# Substitutions at a nanobody interface with a DUF5679 domain-containing protein

A phenylalanine lying among prolines, in a loop near the N terminus, distinguished the site examined on this bacterial DUF5679 domain-containing protein. The site also took in helical surfaces, a strand and a cysteine-containing loop.

Target sequence: MPIQPDNPFTPQAAKRWIKIPQWAQEKILANVFCGKCLGSVPIILEKAEMRDRDLILMGTCNNCGKKICRVVEPE

Starting nanobody sequence: QVQLQESGGGLVQPGGSLRLSCAASGDTSSILIMGWYRQSPGKQRELVATIYSSGYTQHVYSVKGRFTISRENAKNAWYLQMNSLKPEDTGVYYCHALFKDGTASWGQGTQVTVSS

Predicted starting complex, target first:
């Protein structure tokens, strides 16, 4: 029997993400700091999880492929 | 409960093209994010491309310019157009749906083999 792989997004992170308006979601994804590009870049989102009350978005830089992340703090 | 079924895989020569389809059955109005993932032998399943409910799309660096994720709302179907295929693209491709309630579904997978 095949084992289902782990979800890339935890249920808690998904529930937090859905509460963010779509226009804000797009701005968040488009504006992540990349240390290699030394500027704000779009993130290719690969995983999302909660760290305490913070939503942690993890993925790679759209421009160079470096692993990057963004912390989304509660309002 | 939404069920996902991939199709369109096969054996193709390097430089060739394939179009993968993901058909969803059931109530798809709750889908928040759809993605394509792949798993090569001996490796972990990895993201390839994502499409959000807003229509915003993302492609991982290694496939950018070669693969395109898309959606056909009238058919409850999502696609991955794969061009300029390379041997390293070989693997099982899965579609994945993340729902608004935080649950998710995976398809069963379709094999893509790129070999001369």
């Amino acid at each position: 029997m095949p084992i289902q792989p782990d979800n890339p997004f935890t249920p808690q992170a998904a529930k937090r993400w859905i509460k963010i308006p779509q226009w804000a979601q797009e701005k968040i994804l488009a504006n992540v700091f990349c240390g290699k590009c030394l500027g704000s870049v779009p993130i290719i989102l690969e995983k999302a999880e909660m760290r305490d009350r913070d939503l942690i978005l993890m993925g790679t830089c759209n421009n160079c492929g470096k692993k990057i992340c963004r912390v989304v703090e509660p309002e | 409960q939404v069920q996902l079924q991939e199709s369109g895989g096969g054996l193709v020569q390097p430089g060739g093209s394939l179009r993968l389809s993901c058909a969803a059955s059931g109530d798809t109005s709750s889908i928040l994010i759809m993605g394509w993932y792949r798993q090569s032998p001996g490796k972990q399943r990895e993201l390839v491309a994502t499409i959000y409910s807003s229509g915003y799309t993302q492609h991982v660096y290694s496939v950018k310019g070669r693969f395109t994720i898309s959606r056909e709302n009238a058919k409850n179907a999502w696609y991955l157009q794969m061009n300029s295929l390379k041997p390293e693209d070989t693997g099982v491709y899965y579609c994945h749906a993340l729902f608004k309630d935080g649950t998710a579904s995976w398809g069963q997978g379709t094999q893509v083999t790129v070999s001369s």

All structures and statements about binding came from computation, and none from measurement. Residues were numbered sequentially along each chain, without an antibody numbering scheme. Each candidate was made from, and compared with, the best design at that point, termed the parent sequence.

## CDR2 and CDR3 beside the target helices

The Y52L variant was predicted to bind the target about as well as the parent sequence. In CDR2, both tyrosine and leucine rested against target L29, suggesting that this hydrophobic contact did not need an aromatic ring. The substitution was not adopted.

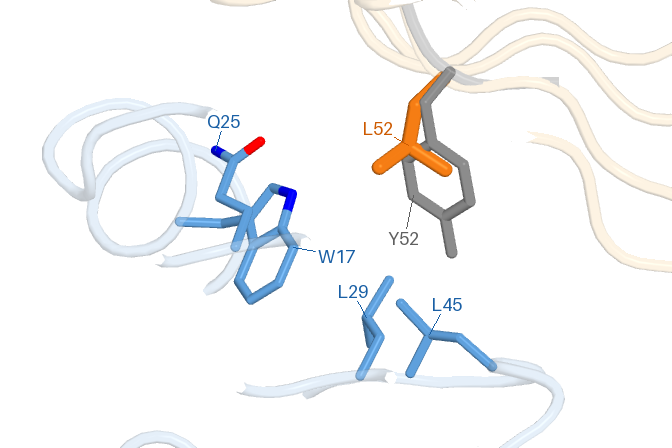
Y52L is shown near target Q25 and L29, with the old side chain in gray, the new one in orange and target residues in blue. These views use one predicted model apiece and draw its polar contacts as dashes; the text goes by what most predictions agree on, which may be fewer bonds.

In terms of predicted binding, D101F was a step backward. The CDR3 aspartate had only grazed target K15, and the phenylalanine variant could not be placed reliably. A lost attraction between opposite charges may have contributed, although so marginal a contact explained little.

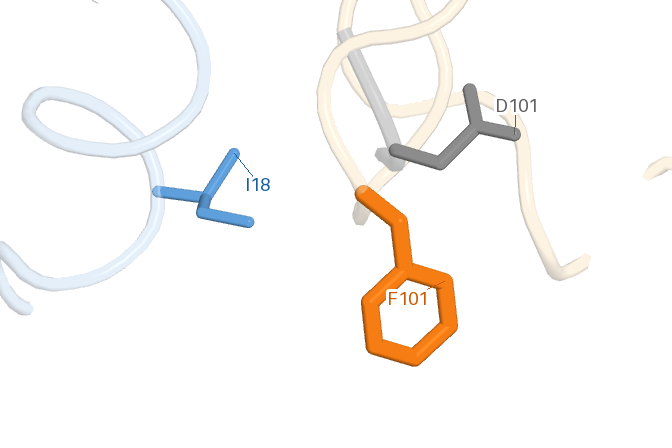
D101F is shown with target I18.

## The target strand and N-terminal loop

Our model estimated that Q58I greatly diminished binding. In CDR2, Q58 had hydrogen-bonded to the backbone of target I43 and L45 while lying against I44. Isoleucine has no side-chain amide to pair with an exposed strand backbone, which may explain why the variant lacked a convincing binding mode.

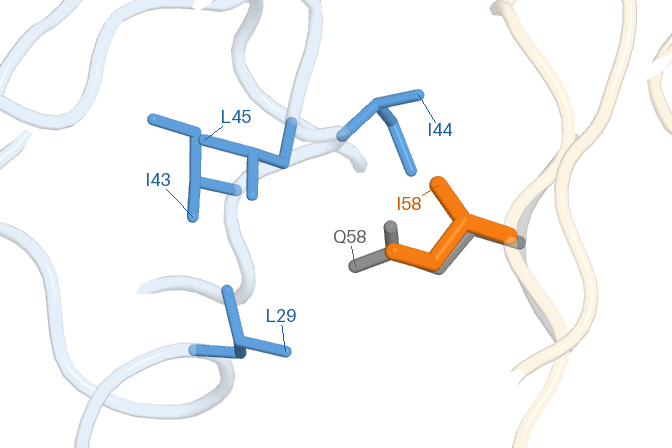
Q58I is overlaid on the parent pose beside target I43, I44 and L45.

The Q58Y variant was expected to bind less well than the parent sequence, and its placement was also uncertain. Tyrosine can form hydrogen bonds, but a hydroxyl on a bulky ring presumably could not reproduce the geometry of the glutamine amide. Q58 was retained.

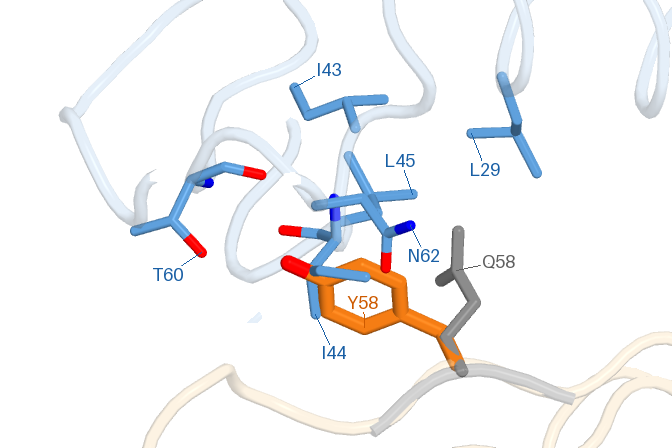
Q58Y is overlaid on the parent pose near target I43, I44, L45 and N62.

For predicted binding, T50I/L98M was a large step backward. T50 in CDR2 had lain at the margin of target L45, and L98 in CDR3 against the loop phenylalanine, target F9. No dependable arrangement emerged for the variant. Either crowding near the strand or a poorer fit to the ring was plausible, but the two substitutions were not separated.

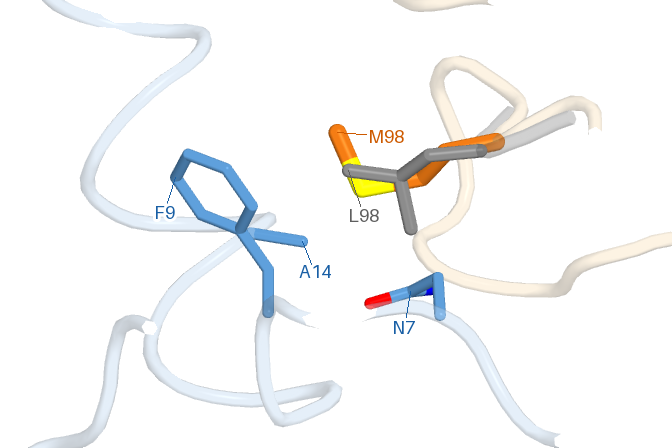
The L98M substitution of this pair is shown with target N7, F9 and A14.

By our model's estimate, A104P left binding essentially unchanged. The CDR3 alanine had brushed target N7, whereas proline made fuller contact with it. The closer fit brought no evident benefit, and the parent sequence was kept.

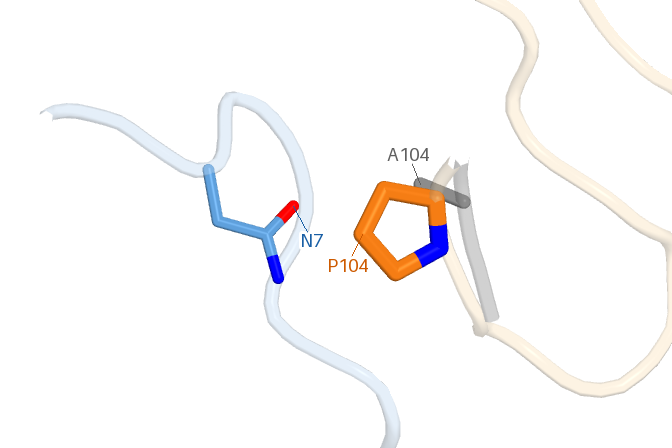
A104P is shown beside target N7.

## CDR1 and CDR2 across the helix and strand

The S54A variant was predicted to bind far worse than the parent sequence. S54 in CDR2 had sat against target Q22 and hydrogen-bonded to target E26, whereas the variant had no well-defined position. Because alanine lacks only the hydroxyl, the bond to the glutamate was probably important.

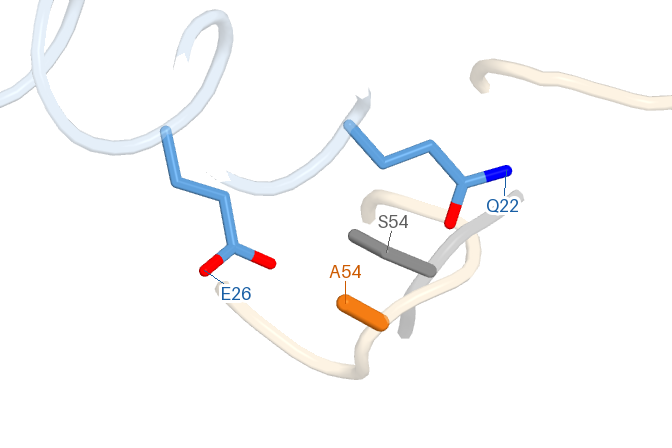
S54A is shown with target Q22 and E26.

In modelled binding, Y56P represented a loss. The CDR2 tyrosine had covered target E26 and L29, and the proline variant could not be positioned with confidence. Proline removed a broad contact surface and may also have distorted the binder's backbone.

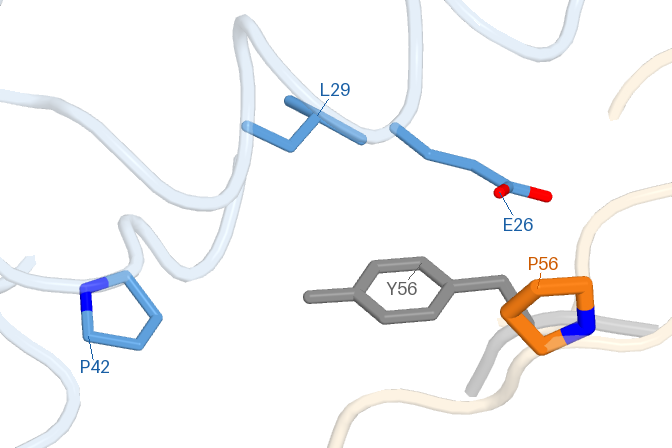
Y56P is shown near target E26, L29 and P42.

Our model estimated that I33T/T50N sharply weakened binding. I33 in CDR1 had leaned on target F9, while T50 had only skimmed target L45. The variant's contacts could not be assigned reliably. Reduced hydrophobic cover of the phenylalanine was one possible cause, although neither substitution was examined alone.

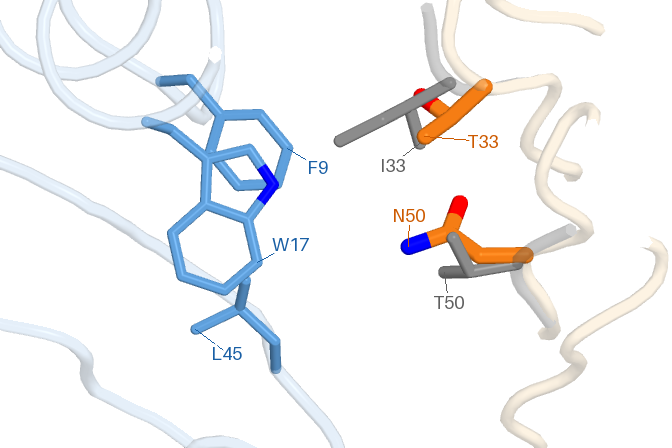
I33T/T50N is overlaid on the parent pose with target F9, W17 and L45.

The Y56K variant was computed to bind more weakly than the parent sequence. Although lysine offered a charge complementary to target E26, no credible arrangement replaced the tyrosine's contacts with target E26 and L29. Together with the proline result, this suggested that the ring's flat surface was useful here.

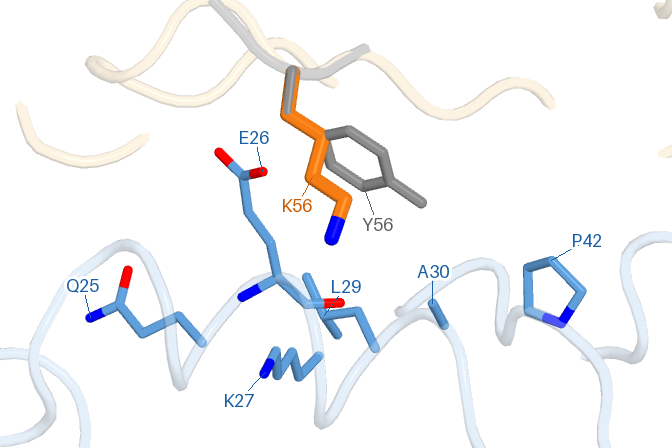
Y56K is overlaid on the parent pose near target E26, K27 and L29.

## CDR3 between the loop and helix

In terms of predicted binding, L98V/G102F was a setback. The shorter valine contacted target N7 in place of F9, while phenylalanine lay against target A14 and I18, where glycine had made only glancing contact with target P11 and A14. Binder H96 gained a hydrogen bond to the backbone of target D6 but left target P8, and binder L32 lost target I18. The new contacts apparently did not offset those surrendered, and the starting design remained the parent sequence.

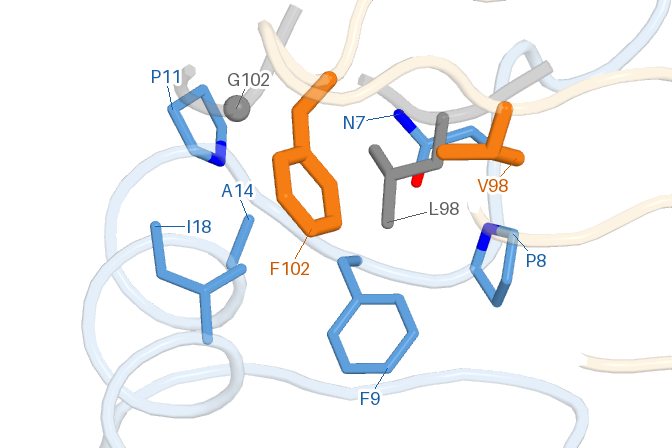
L98V/G102F is shown with target N7, F9, A14 and I18.

Our model estimated that K100S boosted binding. Lysine had rested on target I18, which serine scarcely reached, so the contacts did not explain the gain. Removing a flexible, positively charged side chain near a helix bearing target K15 may have helped. This candidate became the parent sequence.

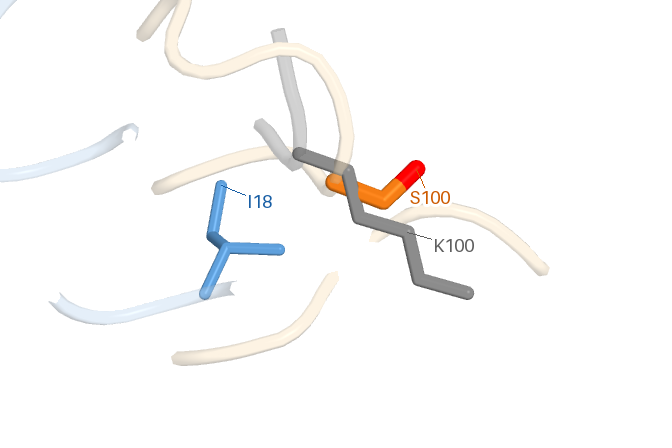
K100S is shown beside target I18.

The G102S variant was predicted to bind better than its parent sequence. Glycine had made faint contact with target P11, A14, K15 and I18, whereas serine settled against A14 and K15. A small side chain plausibly filled space beside the helix without displacing its neighbors. G102S was carried forward with K100S.

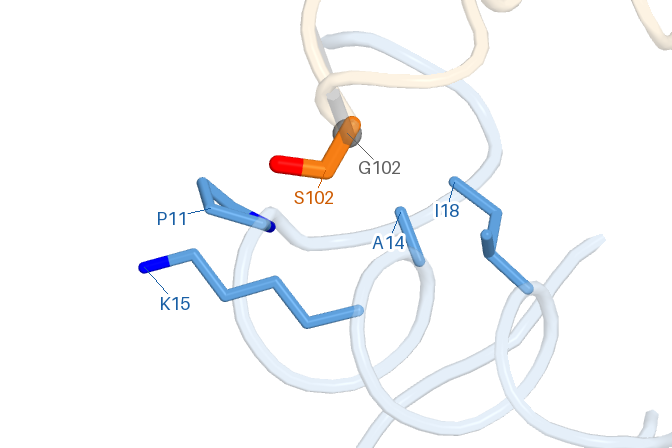
G102S is shown among target P11, A14, K15 and I18.

## CDR1 and CDR2 around target F9, Q22 and L45

In computed binding, I33R/Y52L was an improvement over the parent sequence. Arginine preserved the contact with target F9 and added a hydrogen bond to the backbone of target L45, consistent with its long aliphatic stem and polar tip. L52 only skirted target Q22, Q25 and E26, whereas tyrosine had rested on target L29.

Elsewhere, the backbone of binder L32 gained a hydrogen bond to target Q22, binder Y37 bonded to the backbone of target E46, and binder L47 met target I44. Binder L98 lost a contact with target A14. Since Y52L alone had been neutral, I33R was the likelier source of the gain, though that comparison involved an earlier parent sequence. Both substitutions were carried forward.

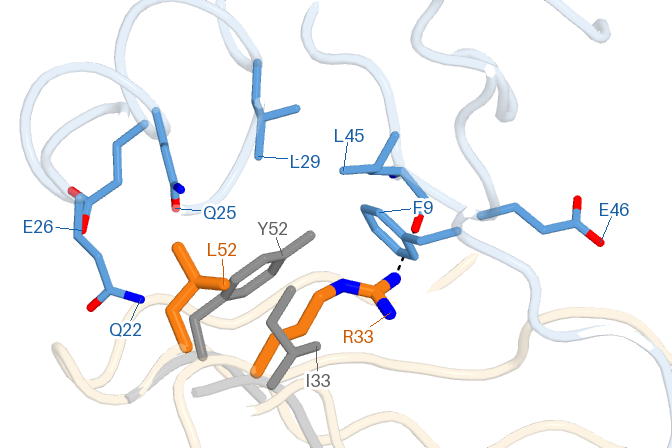
I33R/Y52L is shown with target F9, Q22, L29 and L45.

Our model estimated that S54I severely reduced binding. S54 had hydrogen-bonded to target E26 and, through its backbone, to target Q22, while the variant yielded no trustworthy placement. As with alanine, loss of the hydroxyl was the likely cause, and extra hydrophobic bulk did not appear to compensate.

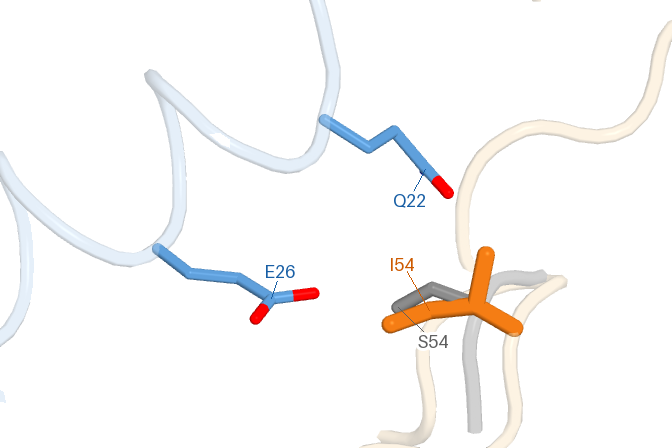
S54I is overlaid on the parent pose beside target Q22 and E26.

The L32S/R33K variant was expected to bind much worse than the parent sequence. L32 had contacted target I18 and bonded through its backbone to target Q22, but serine made no persistent contact. Lysine only grazed target L45, lacking both arginine's hydrogen bond there and its contact with target F9. Binder Y37 also lost its bond to target E46, and binder S102 its contact with target I18. Keeping a positive charge at position 33 was thus insufficient in this pair, although the loss could not be assigned to either substitution. Neither was adopted.

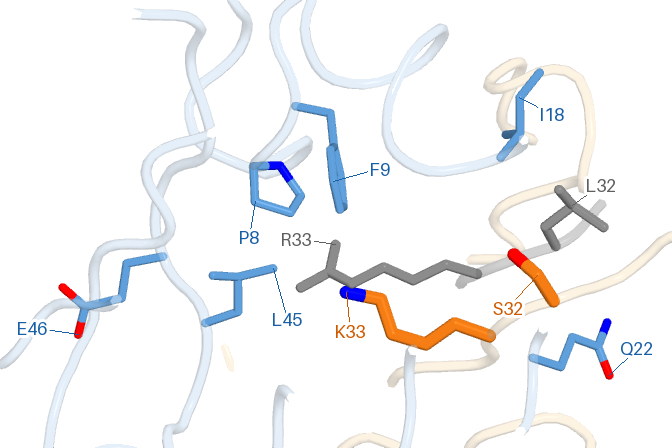
L32S/R33K is shown with target F9, I18, Q22, L45 and E46.

## The interface as a whole

The best design was I33R/Y52L/K100S/G102S. It was predicted to bind far better than the starting nanobody, and its interface was modelled with moderate confidence.

Final nanobody sequence: QVQLQESGGGLVQPGGSLRLSCAASGDTSSILRMGWYRQSPGKQRELVATILSSGYTQHVYSVKGRFTISRENAKNAWYLQMNSLKPEDTGVYYCHALFSDSTASWGQGTQVTVSS

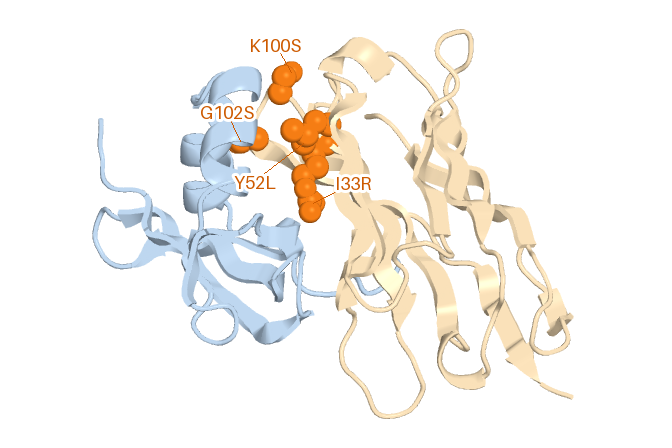
The final complex is shown with the target in pale blue, the binder in pale orange and the side chains of I33R/Y52L/K100S/G102S as orange spheres.

The predictions favored a binder that offered hydrogen bonds to the backbone of the target strand from I43 to E46, here through glutamine at 58, arginine at 33 and tyrosine at 37. Against target Q22 and E26, they favored serine at 54 and tyrosine at 56, while position 52 accepted either tyrosine or leucine. Target F9 and I18 were covered by binder L32, R33 and L98, although the two leucines were varied only in pairs of substitutions. Small serines were preferred at CDR3 positions 100 and 102. Framework residues, including R45, L47, Y61, K64 and W106, extended the interface but were never varied.

The predictions most clearly disfavored nonpolar replacements for binder S54 and Q58. They also argued against tyrosine at 58, proline or lysine at 56, phenylalanine at 101, and paired substitutions that gave up contact with target F9.